Side-chain swaps in an antibody Fv against a YodL-like protein

The target is a YodL-like protein from Bacillaceae: MPLLEKIIRPKLLRSTYDVTIFQTPNYGEEKGYEKVYRISVEANNHEEALYQTFRTFNVPDLVPKDYQGRYIATRDIVFIDEGRRGHFYYRLQSNGWKRVNRIVIH

The starting Fv, numbered sequentially along each chain: VH: QVQLVQSGAEVKKPGASVKVSCKAFGYTFTNHLIHWVRQAPGQGLEWVGWINPKSGNTNYAQKFQGRVTMTRDTSISTAYMELSRLRSDDTAVYYCARLNNKKLNLDIWGQGTMVTVSS VL: DIQMTQSPSSVSASVGDRVTIACRASESIFFSLNWYQQRPGKAPQLLIYAAAYLQSGVPSRFSGSGSGTDFTLTINSLQPEDFATYYCQQGLDEPLTFGGGTKLEIK

Here is the predicted structure of the unmutated complex.
């Protein structure tokens, strides 16, 4: 029943996003990005997917057991692969996520 | 046991330089940044900068640009901070601290080095 | 730079009391908030990371909460060794800035 659900229908609007995390070997470096983890994220949009990704890799109880990277911090890059709909690279900055070109990680 | 051990207290005159050492024990020195943080008497903590022990790359707080130099000797697992053209408001305890490269927190601190600058 | 503001600057309390210390960031730092304890004459020690997670060896009477810009440290049933200065620090962006500190004194 629509009246018993939120105005937004999260399960019907949610997508499974293919997310890959890129990090430099040491925090604070600007070059030498490596792929450190790939995970599926359920979200309604990219903003939520990025938030859920940040949370998963910053809340100790949520971090996957096989994760070898650091907690996500500024300059880290999250790649969202939407296949035919596009390839989206986001770099974390102090004021949020900024879309960047893939050449940043080359 | 993981620890950072710093050099002893220094008394300096204005215009001089000081070099503080920070020796690492019990972990792979090159795997973690070393941060330097100072604390003037009765004051809070002030970030000075960091050094990457693997590459030697540094990042300094703008306030210290041109006066601070951070170096390291990986063969003896030791980081150094040199502050030049000292003035009385540089009087502080200078700490080195290890950045946990995974959790991004300062989880191991040296005991501190008191630097007193007086006429 | 991300500014960190602590309140109060000092607190007087008795052994057994419950104390709450606040920390506010000038912009969202999500969960990237650390707390340090500094006893008189000693180096700071990491107490809490990721806003709410206790560092190994930290007693359970310490707890942290918050996200975004507003964070708290709570000490339940104060012990004599808890009289110290407490600093918050954001771990999200350089420079890794500290709050001004909260001195906890015995009443």
């Amino acid at each position: 029943m629509p009246l018993l659900e939120k105005i937004i229908r999260p399960k019907l609007l949610r997508s499974t996003y293919d997310v890959t995390i890129f990090q430099t070997p040491n925090y604070g470096e600007e070059k030498g990005y490596e792929k450190v983890y790939r995970i599926s994220v359920e979200a309604n949009n990219h903003e939520e997917a990025l938030y859920q990704t940040f949370r998963t890799f910053n809340v100790p109880d949520l971090v996957p057991k096989d994760y070898q990277g650091r907690y996500i911090a500024t300059r880290d890059i999250v790649f969202i692969d939407e296949g035919r709909r596009g390839h989206f690279y986001y770099r974390l900055q102090s004021n949020g996520w900024k879309r960047v070109n893939r050449i940043v990680i080359h | 046991q993981v620890q950072l051990v710093q050099s002893g207290a220094e008394v300096k005159k204005p215009g001089a330089s000081v070099k503080v050492s920070c020796k690492a024990f019990g972990y792979t020195f090159t795997n973690h940044l070393i941060h330097w943080v100072r604390q003037a008497p009765g004051q809070g903590l002030e970030w000075v900068g960091w050094i990457n022990p693997k590459s030697g790359n540094t990042n300094y707080a703008q306030k210290f640009q041109g006066r601070v130099t951070m170096t390291r000797d990986t063969s003896i697992s030791t980081a150094y901070m040199e502050l030049s053209r000292l003035r009385s408001d540089d009087t502080a305890v200078y700490y080195c601290a290890r950045l946990n490269n995974k959790k991004l927190n300062l989880d191991i601190w040296g005991q501190g080095t008191m630097v007193t600058v007086s006429s | 730079d991300i500014q960190m503001t602590q309140s109060p600057s000092s607190v007087s309390a008795s052994v057994g009391d419950r104390v709450t210390i606040a920390c506010r960031a000038s912009e969202s730092i999500f969960f990237s908030l650390n707390w340090y304890q500094q006893r008189p004459g000693k180096a700071p020690q990491l107490l809490i990371y990721a806003a709410a997670y206790l560092q190994s060896g930290v007693p359970s009477r310490f707890s942290g909460s918050g996200s975004g810009t507003d964070f708290t440290l709570t000490i339940n049933s104060l012990q004599p060794e808890d009289f110290a200065t407490y600093y918050c620090q954001q771990g999200l962006d350089e420079p890794l800035t500290f709050g001004g500190g909260t001195k906890l004194e015995i009443k």

All structures and outcomes described here are computed predictions, and none has been checked by experiment.

Trial 1. With the starting Fv as the baseline, the swap is VH Leu33 to Phe, in CDR-H1, where the leucine only grazes target Tyr27. It is predicted to diminish binding, and leucine stays. The variant cannot be placed reliably on the target, so crowding by the larger, rigid ring is only a possible explanation.

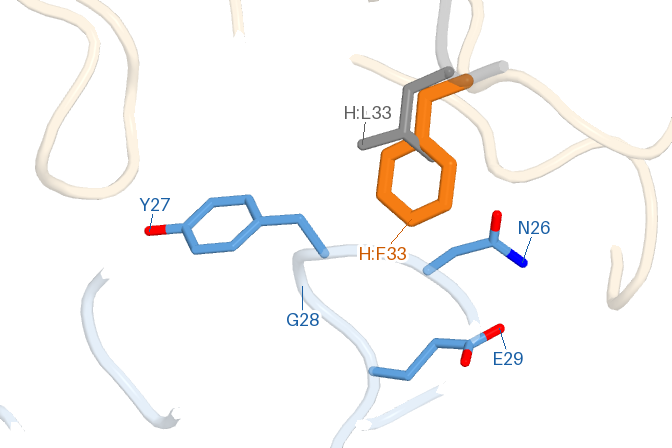
VH Leu33 to Phe, with the old side chain in gray, the new one in orange, and target Asn26, Tyr27, Gly28 and Glu29 in blue. Only one of the repeated predictions is pictured each time, with dashes for its possible hydrogen bonds; the text goes by what most predictions agree on, which may be fewer bonds.

Trial 2. VL Phe31 to Asp replaces a CDR-L1 ring that rests against target Arg55 and Val59. Predicted binding is about the same, and the baseline stands. The aspartate makes only a glancing contact with Val59, which suggests that the ring's packing brings little net benefit.

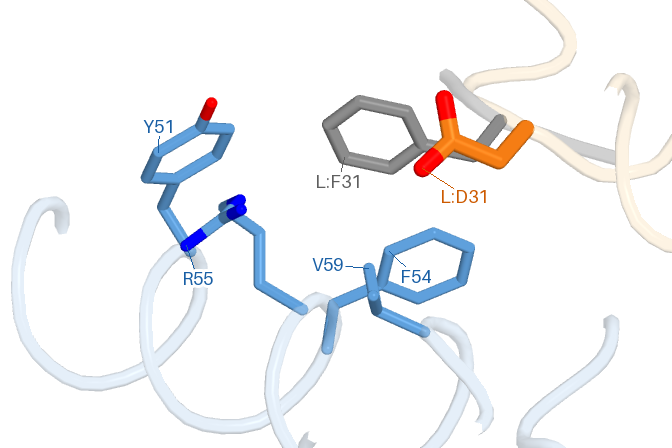
VL Phe31 to Asp, beside target Tyr51, Phe54, Arg55 and Val59.

Trial 3. VL Leu92 to Ser alters CDR-L3. The leucine packs against target Phe54 and Thr74, while its backbone hydrogen-bonds to target Tyr27 and Thr74. The swap is predicted to diminish binding and is dropped. No dependable model of the complex emerges, but a small polar serine probably cannot cover Phe54 as leucine does.

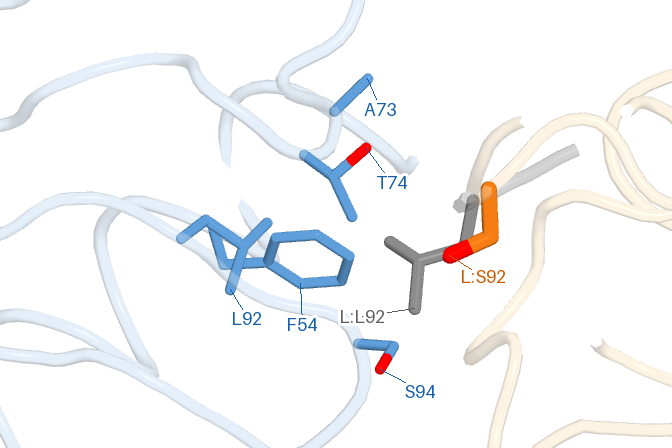
VL Leu92 to Ser, with the target's Phe54, Ala73, Thr74, Leu92 and Ser94.

Trial 4. VH Asn52 to Glu changes a CDR-H2 residue that hydrogen-bonds to target Glu29. Binding is predicted to diminish, so asparagine remains. The variant's position on the target is uncertain, though exchanging a hydrogen-bond donor for a carboxylate next to Glu29 would plausibly cause repulsion.

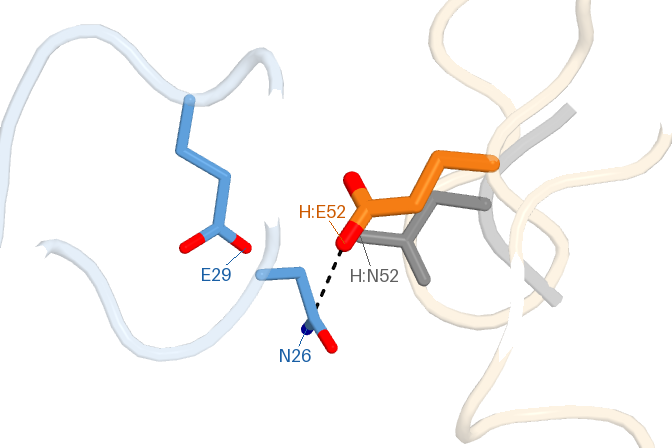
VH Asn52 to Glu, near target Asn26 and Glu29.

Trial 5. VL Glu94 to Leu replaces a CDR-L3 residue that lies against target Tyr27 and forms a salt bridge with target Arg75. This swap is predicted to boost binding and enters the baseline. Leucine keeps the Tyr27 contact, although the salt bridge is gone and VL Leu92 no longer packs against target Thr74. The contacts alone do not explain the gain. Perhaps drawing a charged group out of water beside the tyrosine ring costs more than the salt bridge repays.

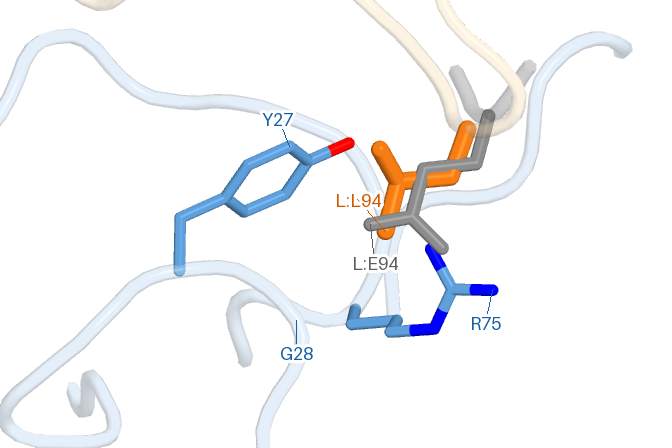
VL Glu94 to Leu, alongside target Tyr27, Gly28 and Arg75.

Trial 6. VH Asn52 to Glu is now made on the baseline carrying VL Leu94, where the asparagine still hydrogen-bonds to target Glu29. The prediction is again diminished binding, and the swap is set aside. The glutamate packs against target Asn26 and hydrogen-bonds to it, but sits close to the like charge of Glu29. VH Trp50 loses its contact with target Gly28, while VL Ile2 and VL Tyr49 gain contacts with target Ser94 and Pro60, respectively. Repulsion probably outweighs the additions.

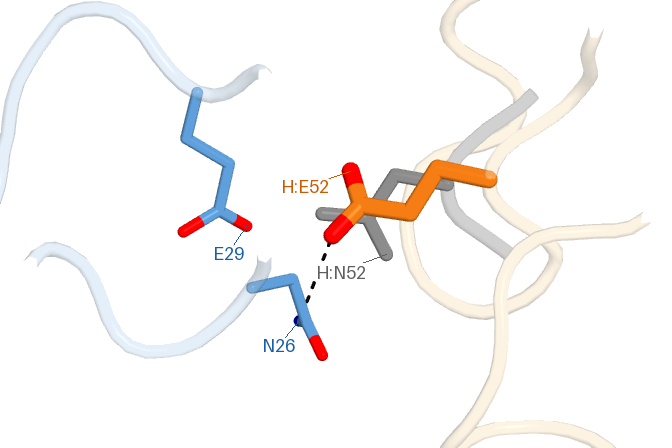
VH Asn52 to Glu, shown with target Asn26 and Glu29.

Trial 7. VL Gly91 to Tyr adds a side chain at a CDR-L3 position that scarcely reaches target Ala73. It is predicted to boost binding greatly and is carried forward. The ring packs against target Tyr71, and the residue's backbone hydrogen-bonds to target Tyr27. Elsewhere, VH Lys102 gains packing with target Gln68, VH Leu104 meets Tyr71, and the backbone of VL Asp93 bonds to Tyr27. The benefit could come from the ring itself or from replacing a flexible glycine and so steadying the loop.

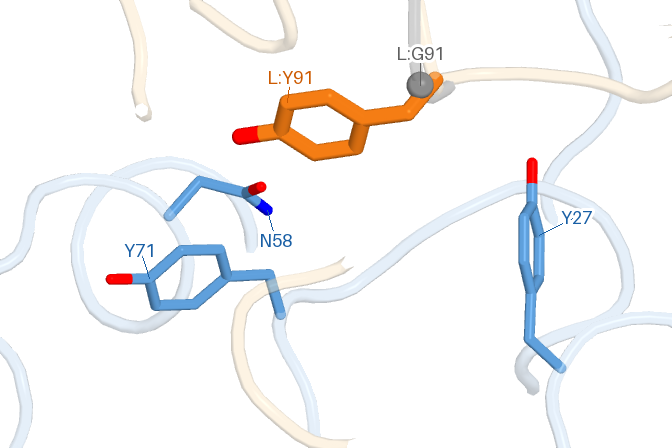
VL Gly91 to Tyr, among target Tyr27, Asn58 and Tyr71.

Trial 8. VL Phe31 to Val shrinks a residue that, in this baseline, leans on target Val59. The swap is predicted to boost binding, and valine joins the baseline. It packs against target Asn58, and neighboring VL Phe30 gains contacts with target Arg55, Asn58 and Val59. A compact nonpolar residue may let CDR-L1 settle against this largely helical stretch. Small size alone may not suffice, since aspartate brought no gain in trial 2, albeit on an earlier baseline.

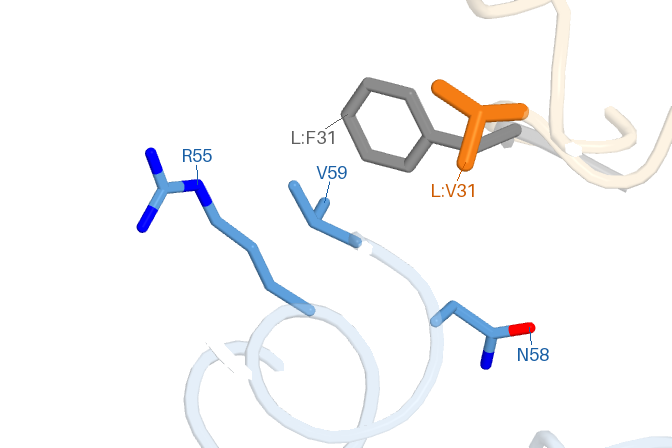
VL Phe31 to Val, next to target Arg55, Asn58 and Val59.

Trial 9. VL Tyr91 to Val removes the ring that contacts target Tyr71, at a residue whose backbone bonds to target Tyr27. Predicted binding hardly changes, and tyrosine is retained. Valine keeps the backbone bond but loses the Tyr71 packing. Meanwhile, VH Asn101 gains hydrogen bonds to the backbone of target Pro25 and Tyr27, and VL Leu92 regains its packing with target Thr74. The gain in trial 7 may therefore owe more to replacing glycine than to adding an aromatic ring.

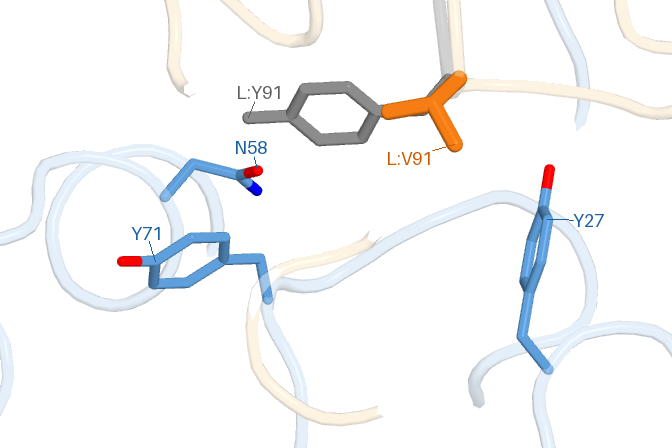
VL Tyr91 to Val, with target Tyr27, Asn58 and Tyr71.

Trial 10. VH Leu33 to Glu puts a charge where the leucine now rests against target Asn26. Binding is predicted to stay level, so the baseline is unchanged. Glutamate packs against target Asn26 and Tyr27 and hydrogen-bonds to the Tyr27 backbone. VH Trp50 also gains contact with target Glu29, and VH Asn52 with Asn26. However, the backbones of VL Leu92 and VL Asp93 lose their bonds to Tyr27, so gains and losses may cancel.

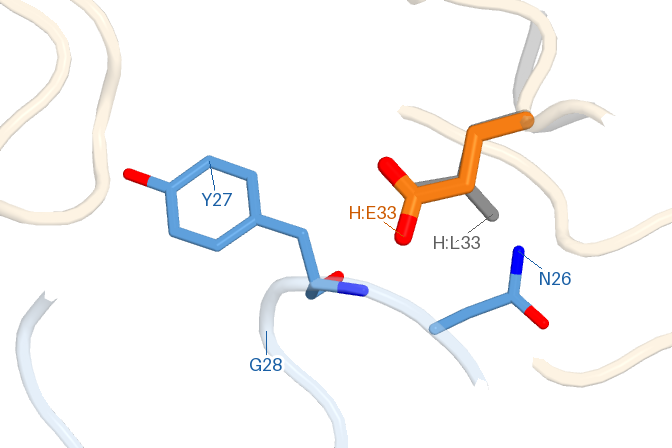
VH Leu33 to Glu, beside target Asn26, Tyr27 and Gly28.

Trial 11. VH Leu104 to Tyr enlarges a CDR-H3 residue nestled among target Tyr27, Arg70 and Tyr71. The swap is predicted to diminish binding and is not kept. Tyrosine preserves those contacts, reaches target Ala73, and hydrogen-bonds to Arg70 and the Tyr71 backbone, so the contacts do not account for the loss. Fitting a bulky ring and burying its hydroxyl may cost more than the new interactions return.

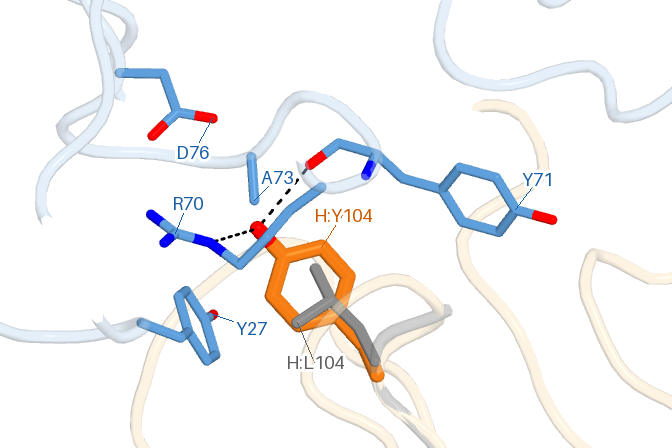
VH Leu104 to Tyr, among target Tyr27, Arg70, Tyr71, Ala73 and Asp76.

Trial 12. VL Phe30 to Gln replaces a CDR-L1 ring that spans target Phe54, Arg55, Asn58 and Val59. There is little change in predicted binding, and phenylalanine stays. Glutamine retains only the packing with Phe54. The wider contacts thus appear dispensable, which cautions against crediting them with the gain in trial 8.

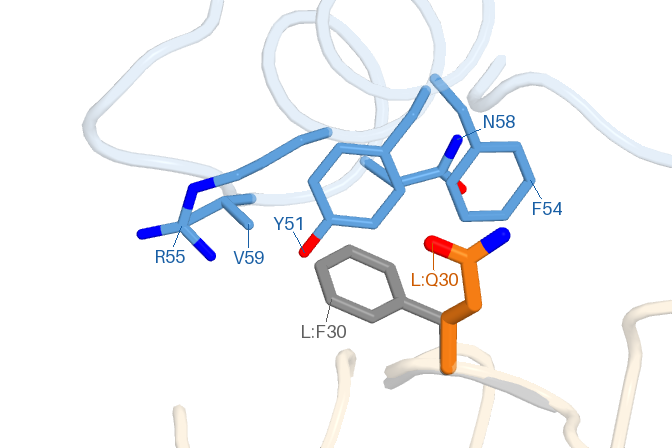
VL Phe30 to Gln, near target Tyr51, Phe54, Arg55, Asn58 and Val59.

Trial 13. VL Ser28 to Thr adds a methyl group to a CDR-L1 residue that just brushes target Ser94. The predicted effect is neutral, leaving serine in place. Threonine makes the same faint contact, probably because this position lies too far out on the rim for a small change to matter.

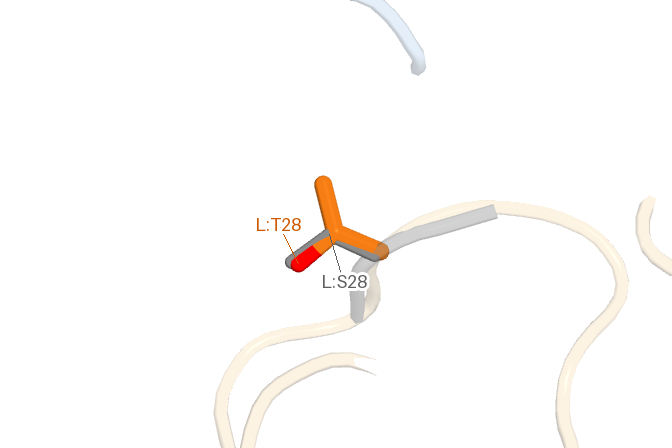
VL Ser28 to Thr, with no target residue near enough to be drawn.

Trial 14. VH Leu33 to Thr shortens the side chain that meets target Asn26. Predicted binding holds steady, and the baseline keeps leucine. Threonine also packs against Asn26. With leucine, glutamate and threonine faring alike, polarity seems unimportant here. The loss with phenylalanine, seen on the starting Fv, more likely reflects bulk or shape.

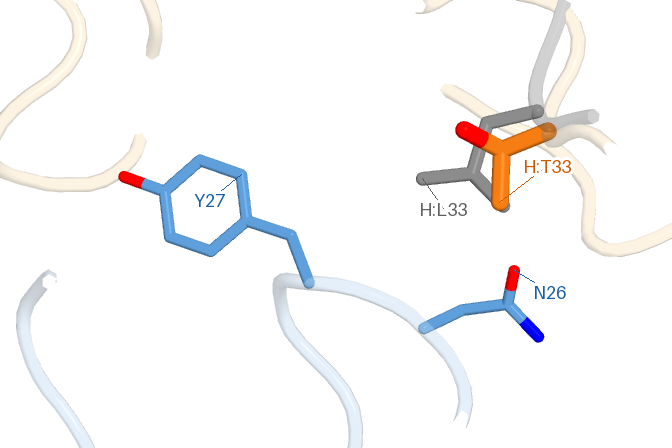
VH Leu33 to Thr, next to target Asn26 and Tyr27.

Trial 15. VL Tyr49 to Phe removes the hydroxyl from a framework residue that now only skims target Pro60 and Tyr71. The swap leaves predicted binding much as it was and is not adopted. Phenylalanine touches both residues just as lightly, suggesting that the hydroxyl does little at the interface.

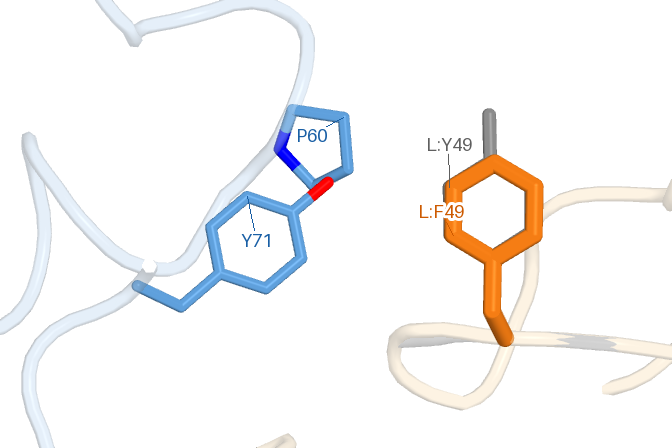
VL Tyr49 to Phe, alongside target Pro60 and Tyr71.

Trial 16. VL Leu94 to Gln places a neutral amide where leucine packs against target Tyr27. Binding is predicted to be similar, and leucine remains. Glutamine keeps that packing and hydrogen-bonds to the Tyr27 backbone. VL Leu96 also comes into contact with Tyr27, while VL Leu92 and VL Asp93 lose their backbone bonds to it. Because glutamine resembles glutamate in shape yet matches leucine, the gain in trial 5 probably comes from removing the charge more than from adding hydrophobic surface.

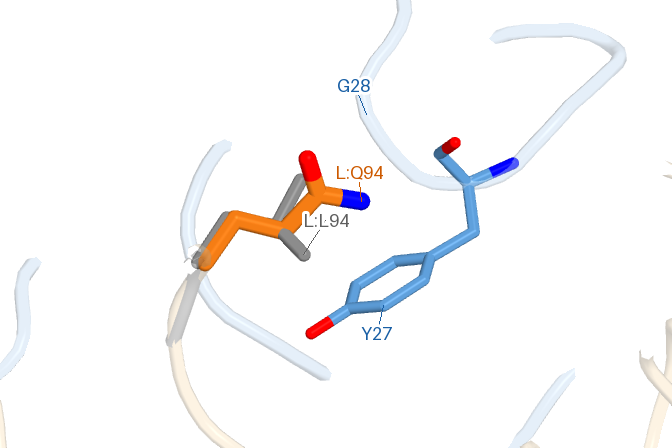
VL Leu94 to Gln, with target Tyr27 and Gly28.

Trial 17. VH Asn101 to Gln lengthens a CDR-H3 side chain in marginal contact with target Asn26 and Arg70. No appreciable change in binding is predicted, so asparagine stays. Glutamine packs against Asn26 and hydrogen-bonds to the backbone of target Pro25. The cost of ordering a longer side chain may offset these contacts.

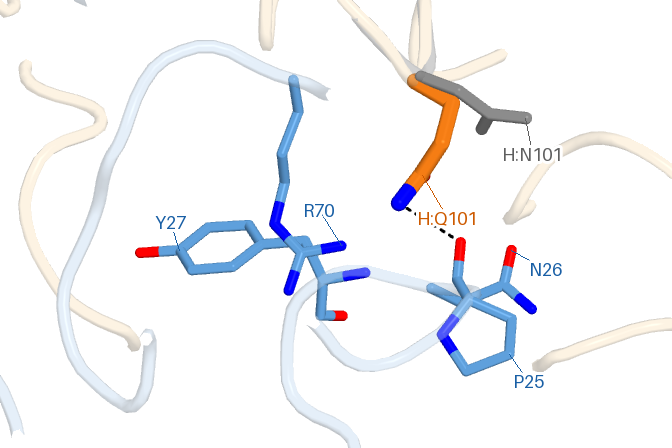
VH Asn101 to Gln, near target Pro25, Asn26, Tyr27 and Arg70.

Trial 18. VL Asp93 to Asn neutralizes a CDR-L3 residue that packs against target Thr74 and Ser94, hydrogen-bonds to Thr74, and bonds through its backbone to target Tyr27. Predicted binding is essentially unchanged, and aspartate is kept. Asparagine preserves all these contacts. The backbone of VL Leu94 gains a bond to Tyr27, while VL Glu27 loses one to target Ser94. The negative charge appears unnecessary here.

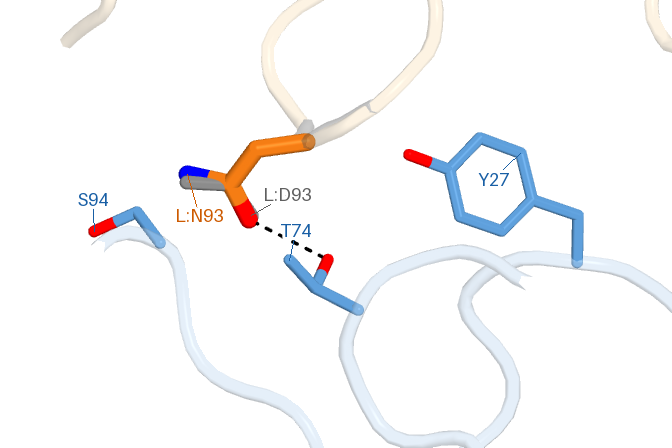
VL Asp93 to Asn, beside target Tyr27, Thr74 and Ser94.

The best design in the series combines VL Phe31 to Val, VL Gly91 to Tyr and VL Glu94 to Leu, with VH unchanged. Together these swaps are predicted to boost binding greatly over the starting Fv, and the interface is modelled with confidence.

Its sequence is: VH: QVQLVQSGAEVKKPGASVKVSCKAFGYTFTNHLIHWVRQAPGQGLEWVGWINPKSGNTNYAQKFQGRVTMTRDTSISTAYMELSRLRSDDTAVYYCARLNNKKLNLDIWGQGTMVTVSS VL: DIQMTQSPSSVSASVGDRVTIACRASESIFVSLNWYQQRPGKAPQLLIYAAAYLQSGVPSRFSGSGSGTDFTLTINSLQPEDFATYYCQQYLDLPLTFGGGTKLEIK

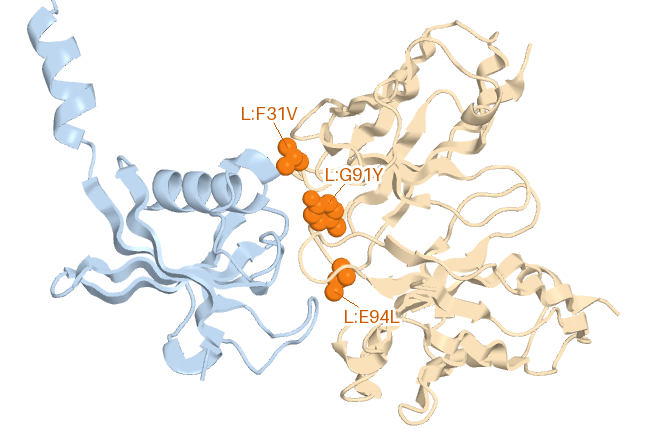
The whole final complex, with the target in pale blue, the Fv in pale orange, and VL Val31, Tyr91 and Leu94 as orange spheres.

The predictions favor a binder that holds the target loops around Tyr27 and from Arg70 to Thr74, chiefly through CDR-L3 and CDR-H3. In CDR-L3, they favor tyrosine or valine over glycine at VL 91, leucine at VL 92 against target Phe54, and uncharged leucine or glutamine at VL 94 against target Tyr27. Either aspartate or asparagine serves at VL 93. In CDR-H3, leucine suits VH 104, while VH Lys102 and Lys103, which were not varied, also engage target Tyr71.

Around this core, the predictions favor a compact valine at VL 31 beside target Asn58, and a neutral hydrogen-bond donor, asparagine, at VH 52 facing target Glu29. VL 28, VL 30, VL 49 and VH 101 tolerate the swaps tried. The choices to avoid are a negative charge at VH 52 or VL 94, glycine at VL 91, a small polar residue at VL 92, and aromatic bulk at VH 33, VH 104 or VL 31, even where a larger side chain adds contacts.